The target is an aminotransferase class I/II-fold pyridoxal phosphate-dependent enzyme from Streptomyces.

Target sequence: MAWEHLLQELLTADLTAELSKRRSALDERRQATLNALAVVPGVHVDADARGAFFVFADVSGTHGLRSGDRTISSAADFAELLLAQANVAVVPGSDFAAPDHVRISYTVSPDRLTEALERTGAFVAGLT

Starting binder sequence: SVVESVEAAVDKLEALVKSGEGISPPLLEAMHDYLALIEFLIGEYEEDAKEDSEEREEYESIVKDLKDLKEKAEDLIKEYKAIAAALNQ

Computed backbone of the complex, before any changes:
């Protein structure tokens, strides 16, 4: 069952119209996310758009780095430690057949997105 | 309405998860994408409530309903993963 097919079945005219009204807000959030991640060492966002609400970020550049006593050895480790230490939730790419990636949603309010992106950058900068 | 549309979609996702035959990577991906959609709407209606004092109560009511549906969708992802783990046994 392809996501595009299921998403189309779940979208109504009401939802489509609401999302259409707010397209600029989504585009702004997307661009802010791409800009913030572009300067984070060890994290790479592929140029291709993967969806309307998120980006996929390759975090394999963080493998072998440490967060305190914990060593990052997978995208799942990255996601777990980011949540535990920075209170930022991302989804491990194993849920999407992209095991070296995490999925980062940019759907929260602009202020919360800015804070989440800053915390993510600080988390990665603190890896040793 | 937007809330009724989201509720119907969450109910459909629930039925797919509970069927067990719907347990597949595309369903998990769809649940994550729909959760992101709900989160986006919550954030947008929260901002609308700040900007429109005349409609604030209506926006806040919508936000409350969407937050309940978000929690249900989050629980469905947990249920999906529990069923998927059991099927791999």
């Amino acid at each position: 069952m392809a996501w595009e097919h299921l998403l189309q079945e779940l979208l109504t005219a009401d939802l489509t119209a609401e999302l259409s009204k707010r397209r600029s807000a989504l585009d702004e959030r997307r661009q802010a996310t791409l800009n913030a991640l572009a300067v984070v060492p060890g994290v790479h966002v592929d140029a291709d758009a993967r969806g309307a609400f998120f980006v996929f970020a390759d975090v394999s550049g963080t493998h072998g780095l440490r967060s305190g006593d914990r060593t990052i050895s997978s995208a799942a480790d990255f996601a777990e430690l980011l949540l535990a230490q920075a209170n930022v939730a991302v989804v491990p790419g194993s849920d999407f057949a992209a095991p070296d990636h995490v999925r980062i949603s940019y759907t929260v309010s602009p202020d919360r997105l800015t804070e989440a992106l800053e915390r993510t950058g600080a988390f990665v900068a603190g890896l040793t | 309405s937007v809330v009724e549309s989201v509720e119907a979609a969450v109910d459909k996702l629930e039925a797919l998860v509970k069927s067990g035959e719907g347990i597949s990577p595309p369903l998990l991906e769809a649940m994550h994408d729909y959760l992101a959609l709900i989160e986006f709407l919550i954030g947008e209606y929260e901002e609308d409530a700040k900007e429109d004092s005349e409609e604030r109560e209506e926006y806040e009511s919508i936000v409350k309903d969407l937050k309940d549906l978000k929690e249900k969708a989050e629980d469905l992802i947990k249920e999906y993963k529990a069923i998927a783990a059991a099927l791999n046994q």

All the structures and binding effects described here were predicted by computer, not measured in a laboratory.

## Design 1: H32V

For H32V, binding was predicted to be essentially unaffected. In the binder's second helix, His32 had rested against target Val91 and Phe96 and made hydrogen bonds to Asp95 and, through backbone, Arg103. Valine kept only the Phe96 contact, suggesting that histidine's polar interactions added little on balance. The starting binder stayed as the parent sequence.

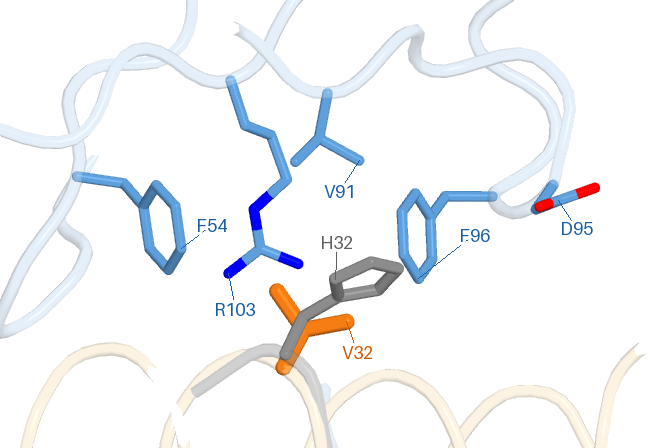
H32V near target Val91, Asp95, Phe96 and Arg103, with the old side chain gray, the new one orange and target residues blue. These views use one predicted model apiece and draw its polar contacts as dashes; some don't hold up in repeat predictions, and the text doesn't count them.

## Design 2: S5G/L16M/E29M/H32Y

With S5G/L16M/E29M/H32Y, the modelled complex seemed more tightly bound. Binder Glu29 had touched only target Phe96, whereas methionine reached Trp3, Phe54, Phe56, Phe96 and Arg103. A flexible, nonpolar chain plausibly suited this aromatic pocket better than a charged one. Binder Tyr32 kept the Val91 and Phe96 contacts and the backbone bond to Arg103, giving up the Asp95 bond but also leaning on Arg103.

In the binder's first helix, Met16 pressed more closely against target Leu6, while Gly5 lost serine's hydrogen bond to target Thr12. No single mutation could be credited, and all four entered the parent sequence.

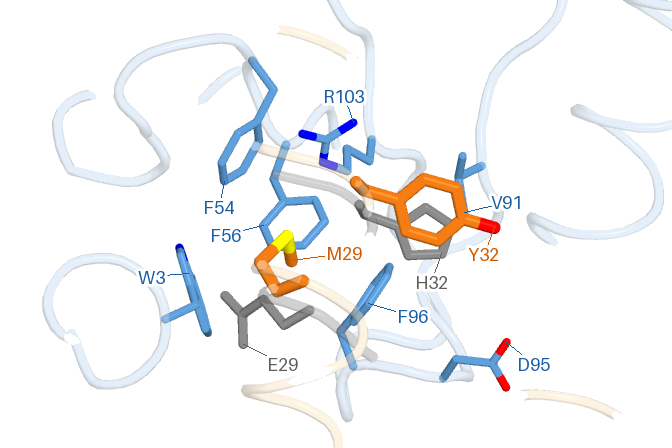
H32Y and E29M among target Trp3, Phe54, Phe56, Phe96 and Arg103.

## Design 3: K12Q/L37K

K12Q/L37K probably impaired binding, according to the prediction. Binder Leu37 had sat against target Leu19 and Phe53. Lysine kept those contacts, added Leu15 and hydrogen-bonded to the backbone of Leu11 and Thr12, but it brought a charge into greasy surroundings. Binder Gln12 only grazed target Leu10, and the whole binder shifted, separating its Ser1 from target Asp14 and its Leu13 from Leu10. Neither mutation was kept.

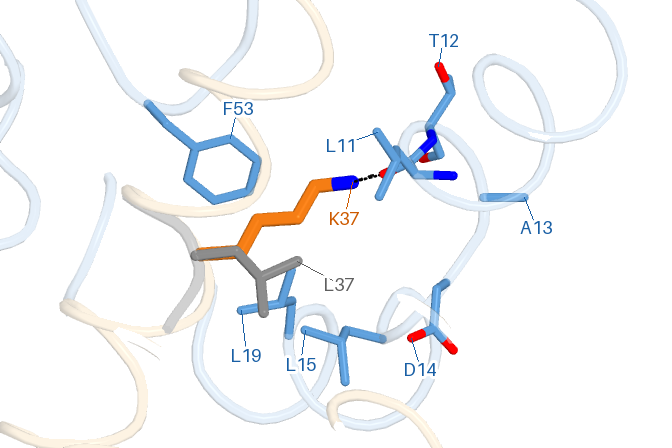
L37K beside target Leu11, Thr12, Leu15, Leu19 and Phe53.

## Design 4: K18R/K64S

When it came to K18R/K64S, predicted binding improved. These positions, in the binder's first and third helices, made no lasting contact with the target before or after, so the contacts did not explain the gain. Both mutations joined the parent sequence.

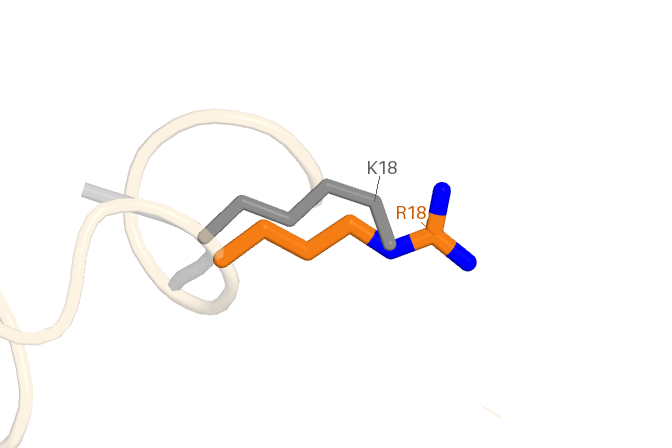
K18R on the binder, with no target residue near enough to draw.

## Design 5: K12E

With K12E, the complex seemed more tightly bound in the model. Glutamate lay against target Leu10 just as lysine had, and binder Tyr34 lost a hydrogen bond to that leucine's backbone. The charge reversal may have helped, but no new contact accounted for the result. Glu12 became part of the parent sequence.

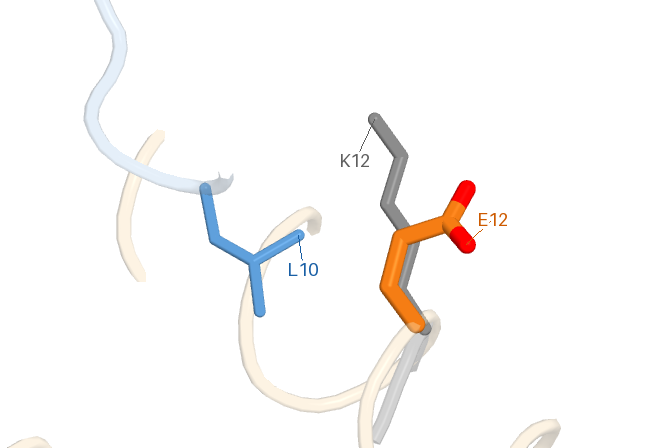
K12E next to target Leu10.

## Design 6: V6A/L13I/P26N/F40V

V6A/L13I/P26N/F40V probably impaired binding severely, and the prediction gave no reliable placement for the binder. In the parent sequence, Val6, Leu13 and Pro26 had covered target Leu15, Leu10 and Trp3, respectively. Binder Phe40 had spanned target Leu19, Arg22, Ala25, Leu26, Arg29 and Thr107. Shrinking that broad ring to valine was a plausible cause, though the other mutations could have contributed. The set was discarded.

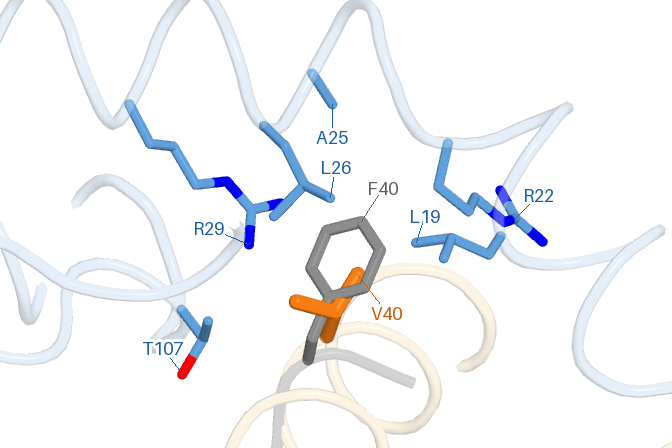
F40V with target Leu19, Arg22, Ala25, Leu26, Arg29 and Thr107.

## Design 7: E12L/L13I

As for E12L/L13I, predicted binding suffered badly. Both binder positions still touched target Leu10, but binder Met16 left target Leu6, and binder Tyr34 moved a backbone-directed hydrogen bond from target Leu7 to Leu10. Isoleucine branches close to the backbone and may have unsettled the first helix, or the loss of Glu12's charge may have mattered. The parent sequence was unchanged.

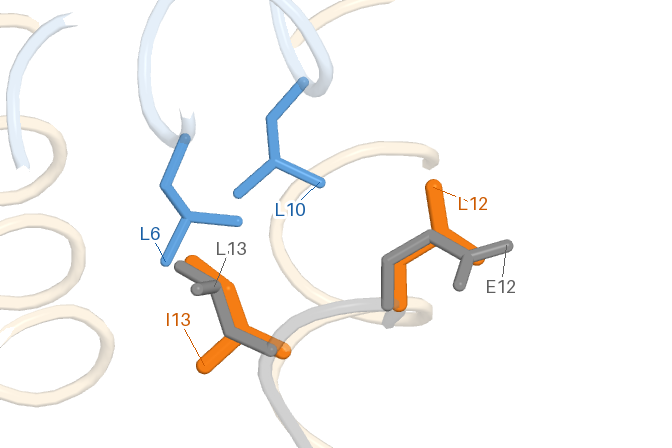
L13I and E12L near target Leu6 and Leu10.

## Design 8: G5S/Y32H

With G5S/Y32H, which restored two starting residues, the modelled complex seemed far more loosely bound. Binder Ser5 regained its hydrogen bond to target Thr12. His32, however, lost tyrosine's contact with target Phe96, and binder Tyr34 lost its bond to the target Leu7 backbone and its contact with Leu11. The smaller ring may have covered the aromatic patch less well, although serine's part could not be separated. Gly5 and Tyr32 were retained.

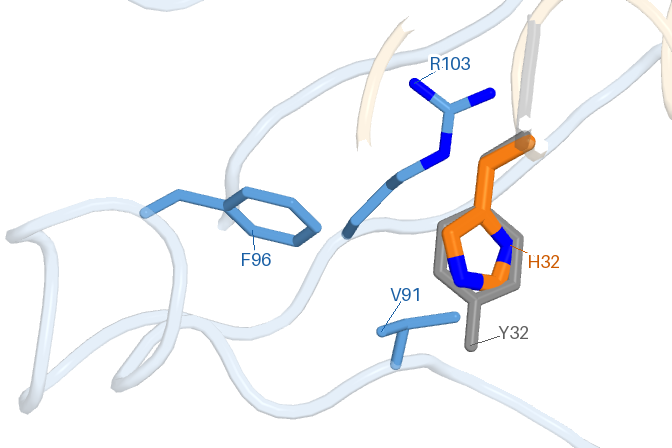
Y32H beside target Val91, Phe96 and Arg103.

## Design 9: A30I

The model indicated that A30I probably impaired binding by a wide margin. Binder Ala30, in the second helix, had touched target Leu6. Isoleucine reached Trp3 and Leu7 as well, while binder Pro25 came away from Trp3. Since this was the only mutation, a reasonable inference was that the extra bulk crowded a close-fitting spot, despite the added contacts. Alanine stayed.

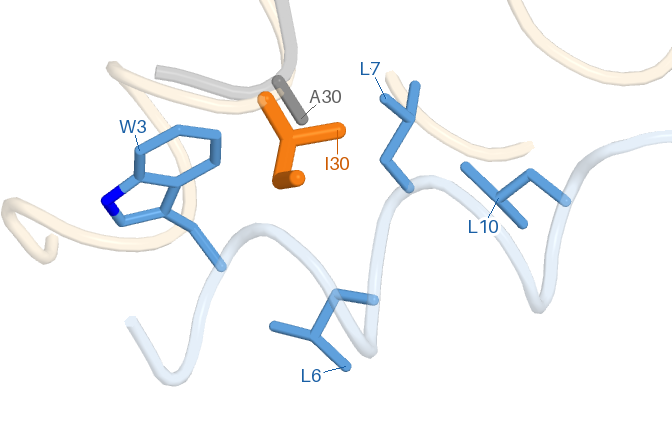
A30I among target Trp3, Leu6, Leu7 and Leu10.

## Design 10: P25V/L37A/E44I/Y45W

In the case of P25V/L37A/E44I/Y45W, computed binding suffered heavily. Ile44 still lay against target Arg22 but could not form glutamate's salt bridges to Arg22 and Arg29. Trp45 stayed against target Glu18 without tyrosine's hydrogen bond. Binder Val25 lost target Trp3, and Ala37 no longer reached target Leu19. With losses all along the second helix, no one mutation could be blamed, and none was kept.

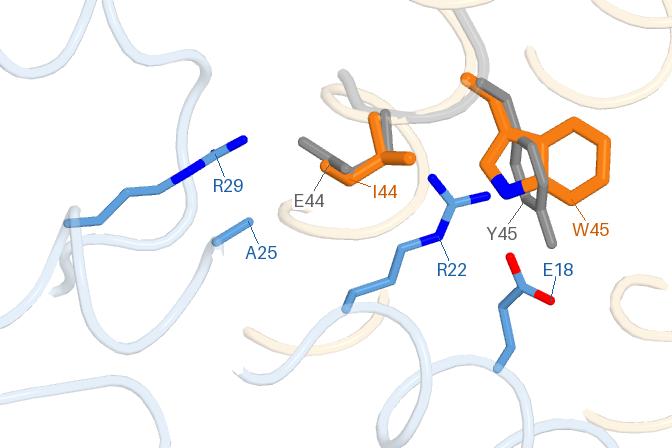
E44I and Y45W near target Glu18, Arg22 and Arg29.

## Design 11: L37M

With L37M, the predicted complex seemed more loosely bound. Methionine preserved leucine's contacts with target Leu19 and Phe53 and added Leu15, while binder Pro25 lost target Trp3. As with lysine earlier, a longer reach brought no benefit, hinting that leucine's compact, branched shape fitted this hydrophobic site better. Leu37 remained in the parent sequence.

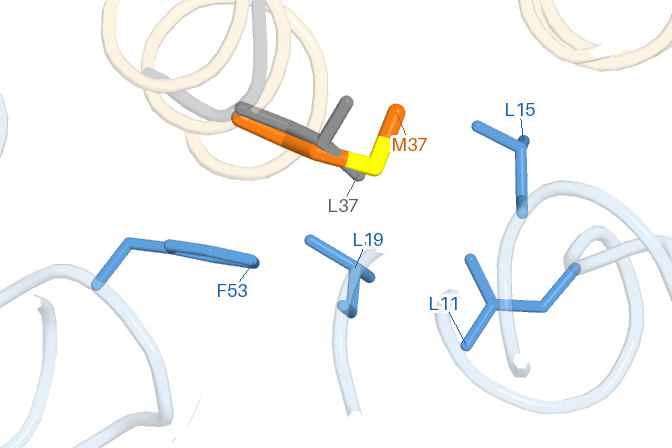
L37M with target Leu11, Leu15, Leu19 and Phe53.

## Design 12: P26F/Y32Q

P26F/Y32Q probably impaired binding greatly, going by the model. Gln32 hydrogen-bonded to target Arg103 but gave up tyrosine's packing against Val91, Phe96 and Arg103. Phe26 touched target Trp3 as proline had, although neighboring binder Pro25 lost that contact. Removing the tyrosine ring, or a proline that may have shaped the start of the second helix, could explain the drop. Both mutations were set aside.

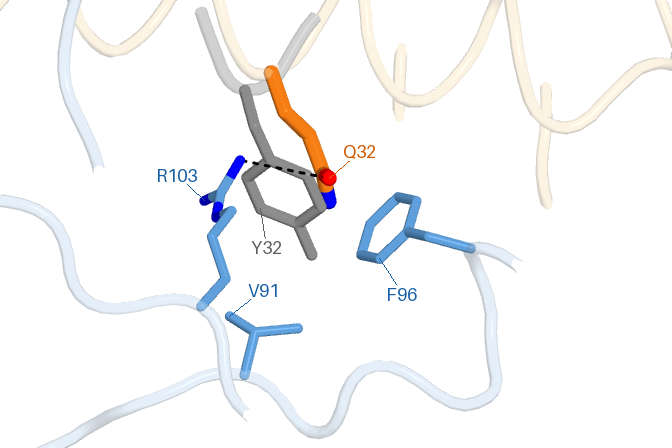
Y32Q beside target Val91, Phe96 and Arg103.

## Design 13: E44D/D48S

Turning to E44D/D48S, predicted binding suffered sharply. The shorter Asp44 kept a salt bridge to target Arg22 but no longer reached Arg29, and Ser48 lost aspartate's bridge to Arg22. Binder Phe40 also slipped off target Leu19. These arginines apparently favored acidic partners with enough reach, though the two mutations were not tested separately. The parent sequence kept Glu44 and Asp48.

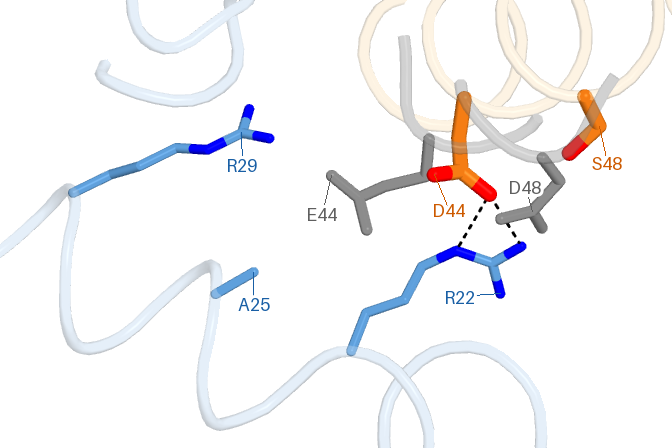
E44D and D48S near target Arg22, Ala25 and Arg29.

## Design 14: R18K/P25V/Y32H/D33S

With R18K/P25V/Y32H/D33S, the computed complex seemed much more loosely bound. Binder Asp33 had formed a salt bridge with target Arg103 and touched Leu7 and Phe53, while serine kept only Leu7. His32 hydrogen-bonded to Arg103 but lost Val91, Val25 lost target Trp3, and binder position 18 still had no stable contact. Removing Arg103's acidic partner was one likely cost among several. Nothing was carried forward.

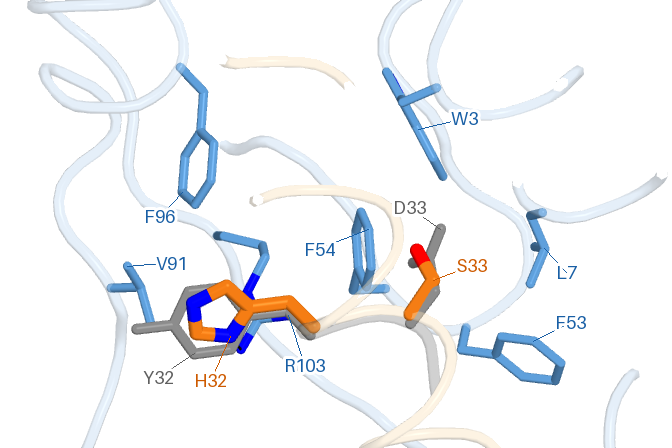
D33S and Y32H among target Leu7, Phe53, Val91, Phe96 and Arg103.

## Design 15: L27F/E39M

By the model's account, L27F/E39M probably impaired binding substantially. Binder Phe27 pressed on target Leu6, which leucine had only brushed, while binder Met16 lost Leu6 and Pro25 lost target Trp3. The larger ring may have displaced those neighbors. Met39, like the glutamate before it, merely skimmed target Thr107 and Val108, so its contacts explained little. The parent sequence stood.

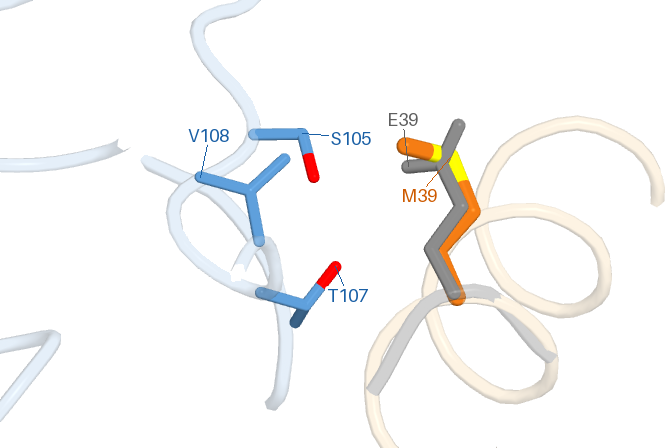
E39M near target Ser105, Thr107 and Val108.

## Design 16: P25E/Y32H

For P25E/Y32H, predicted binding suffered markedly. Binder Glu25 kept target Phe96 and hydrogen-bonded to the backbone of Ala97, but lost proline's contact with Trp3. His32 touched target Val91 and Phe96 while losing Arg103 altogether. A charge beside aromatic rings and a smaller residue at position 32 were both plausible costs. Neither mutation was adopted.

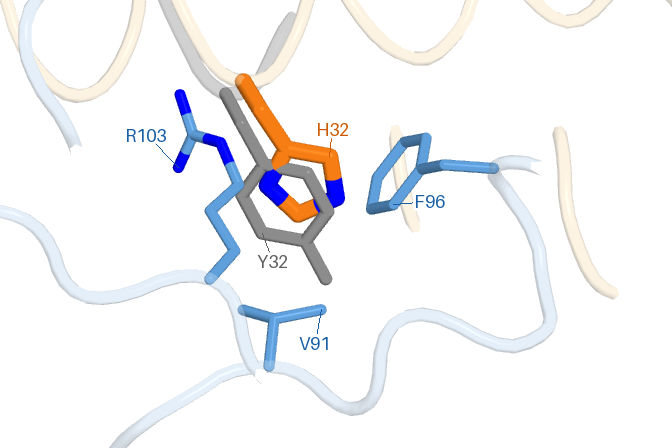
Y32H with target Val91, Phe96 and Arg103.

## What the predictions favor

The best sequence was design 5, carrying S5G/K12E/L16M/K18R/E29M/H32Y/K64S. It was predicted to bind far better than the starting binder, with a confidently modelled interface.

Final binder sequence: SVVEGVEAAVDELEAMVRSGEGISPPLLMAMYDYLALIEFLIGEYEEDAKEDSEEREEYESIVSDLKDLKEKAEDLIKEYKAIAAALNQ

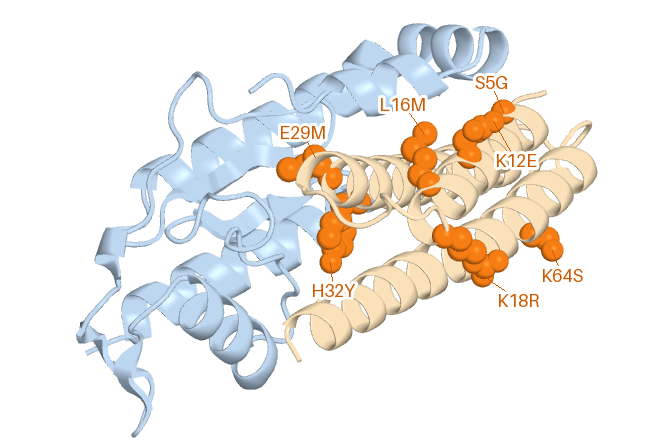
The final complex, with the target pale blue, the binder pale orange and side chains that differ from the start as orange spheres.

The binder's second helix carried most of the interface. Near its start, the predictions favored nonpolar cover for the target's aromatic residues: Pro25 and Pro26 on Trp3, Met29 among Trp3, Phe54, Phe56 and Phe96, and Tyr32 across Val91, Phe96 and Arg103. Every design that replaced Tyr32 fared much worse, though always alongside other mutations. Further along, binder Tyr34 lay on target Leu7, Leu10 and Leu11, and Phe40 offered a broad ring to the surface around Leu19 and Leu26.

The target's arginines appeared to want acids, with binder Asp33 facing Arg103, Glu44 reaching Arg22 and Arg29, and Asp48 meeting Arg22. Binder Tyr45 supplied a hydrogen bond to target Glu18. In the first helix, Val6, Leu13 and Met16 covered target leucines.

The clearest lessons came from single mutations, which favored a small alanine over isoleucine at binder position 30, leucine over methionine at 37, and glutamate over lysine at 12. More broadly, the predictions argued against adding bulk near target Leu6, putting charge into the hydrophobic site at position 37, and shortening or removing the arginines' acidic partners. Extra contacts alone were no guarantee of better predicted binding.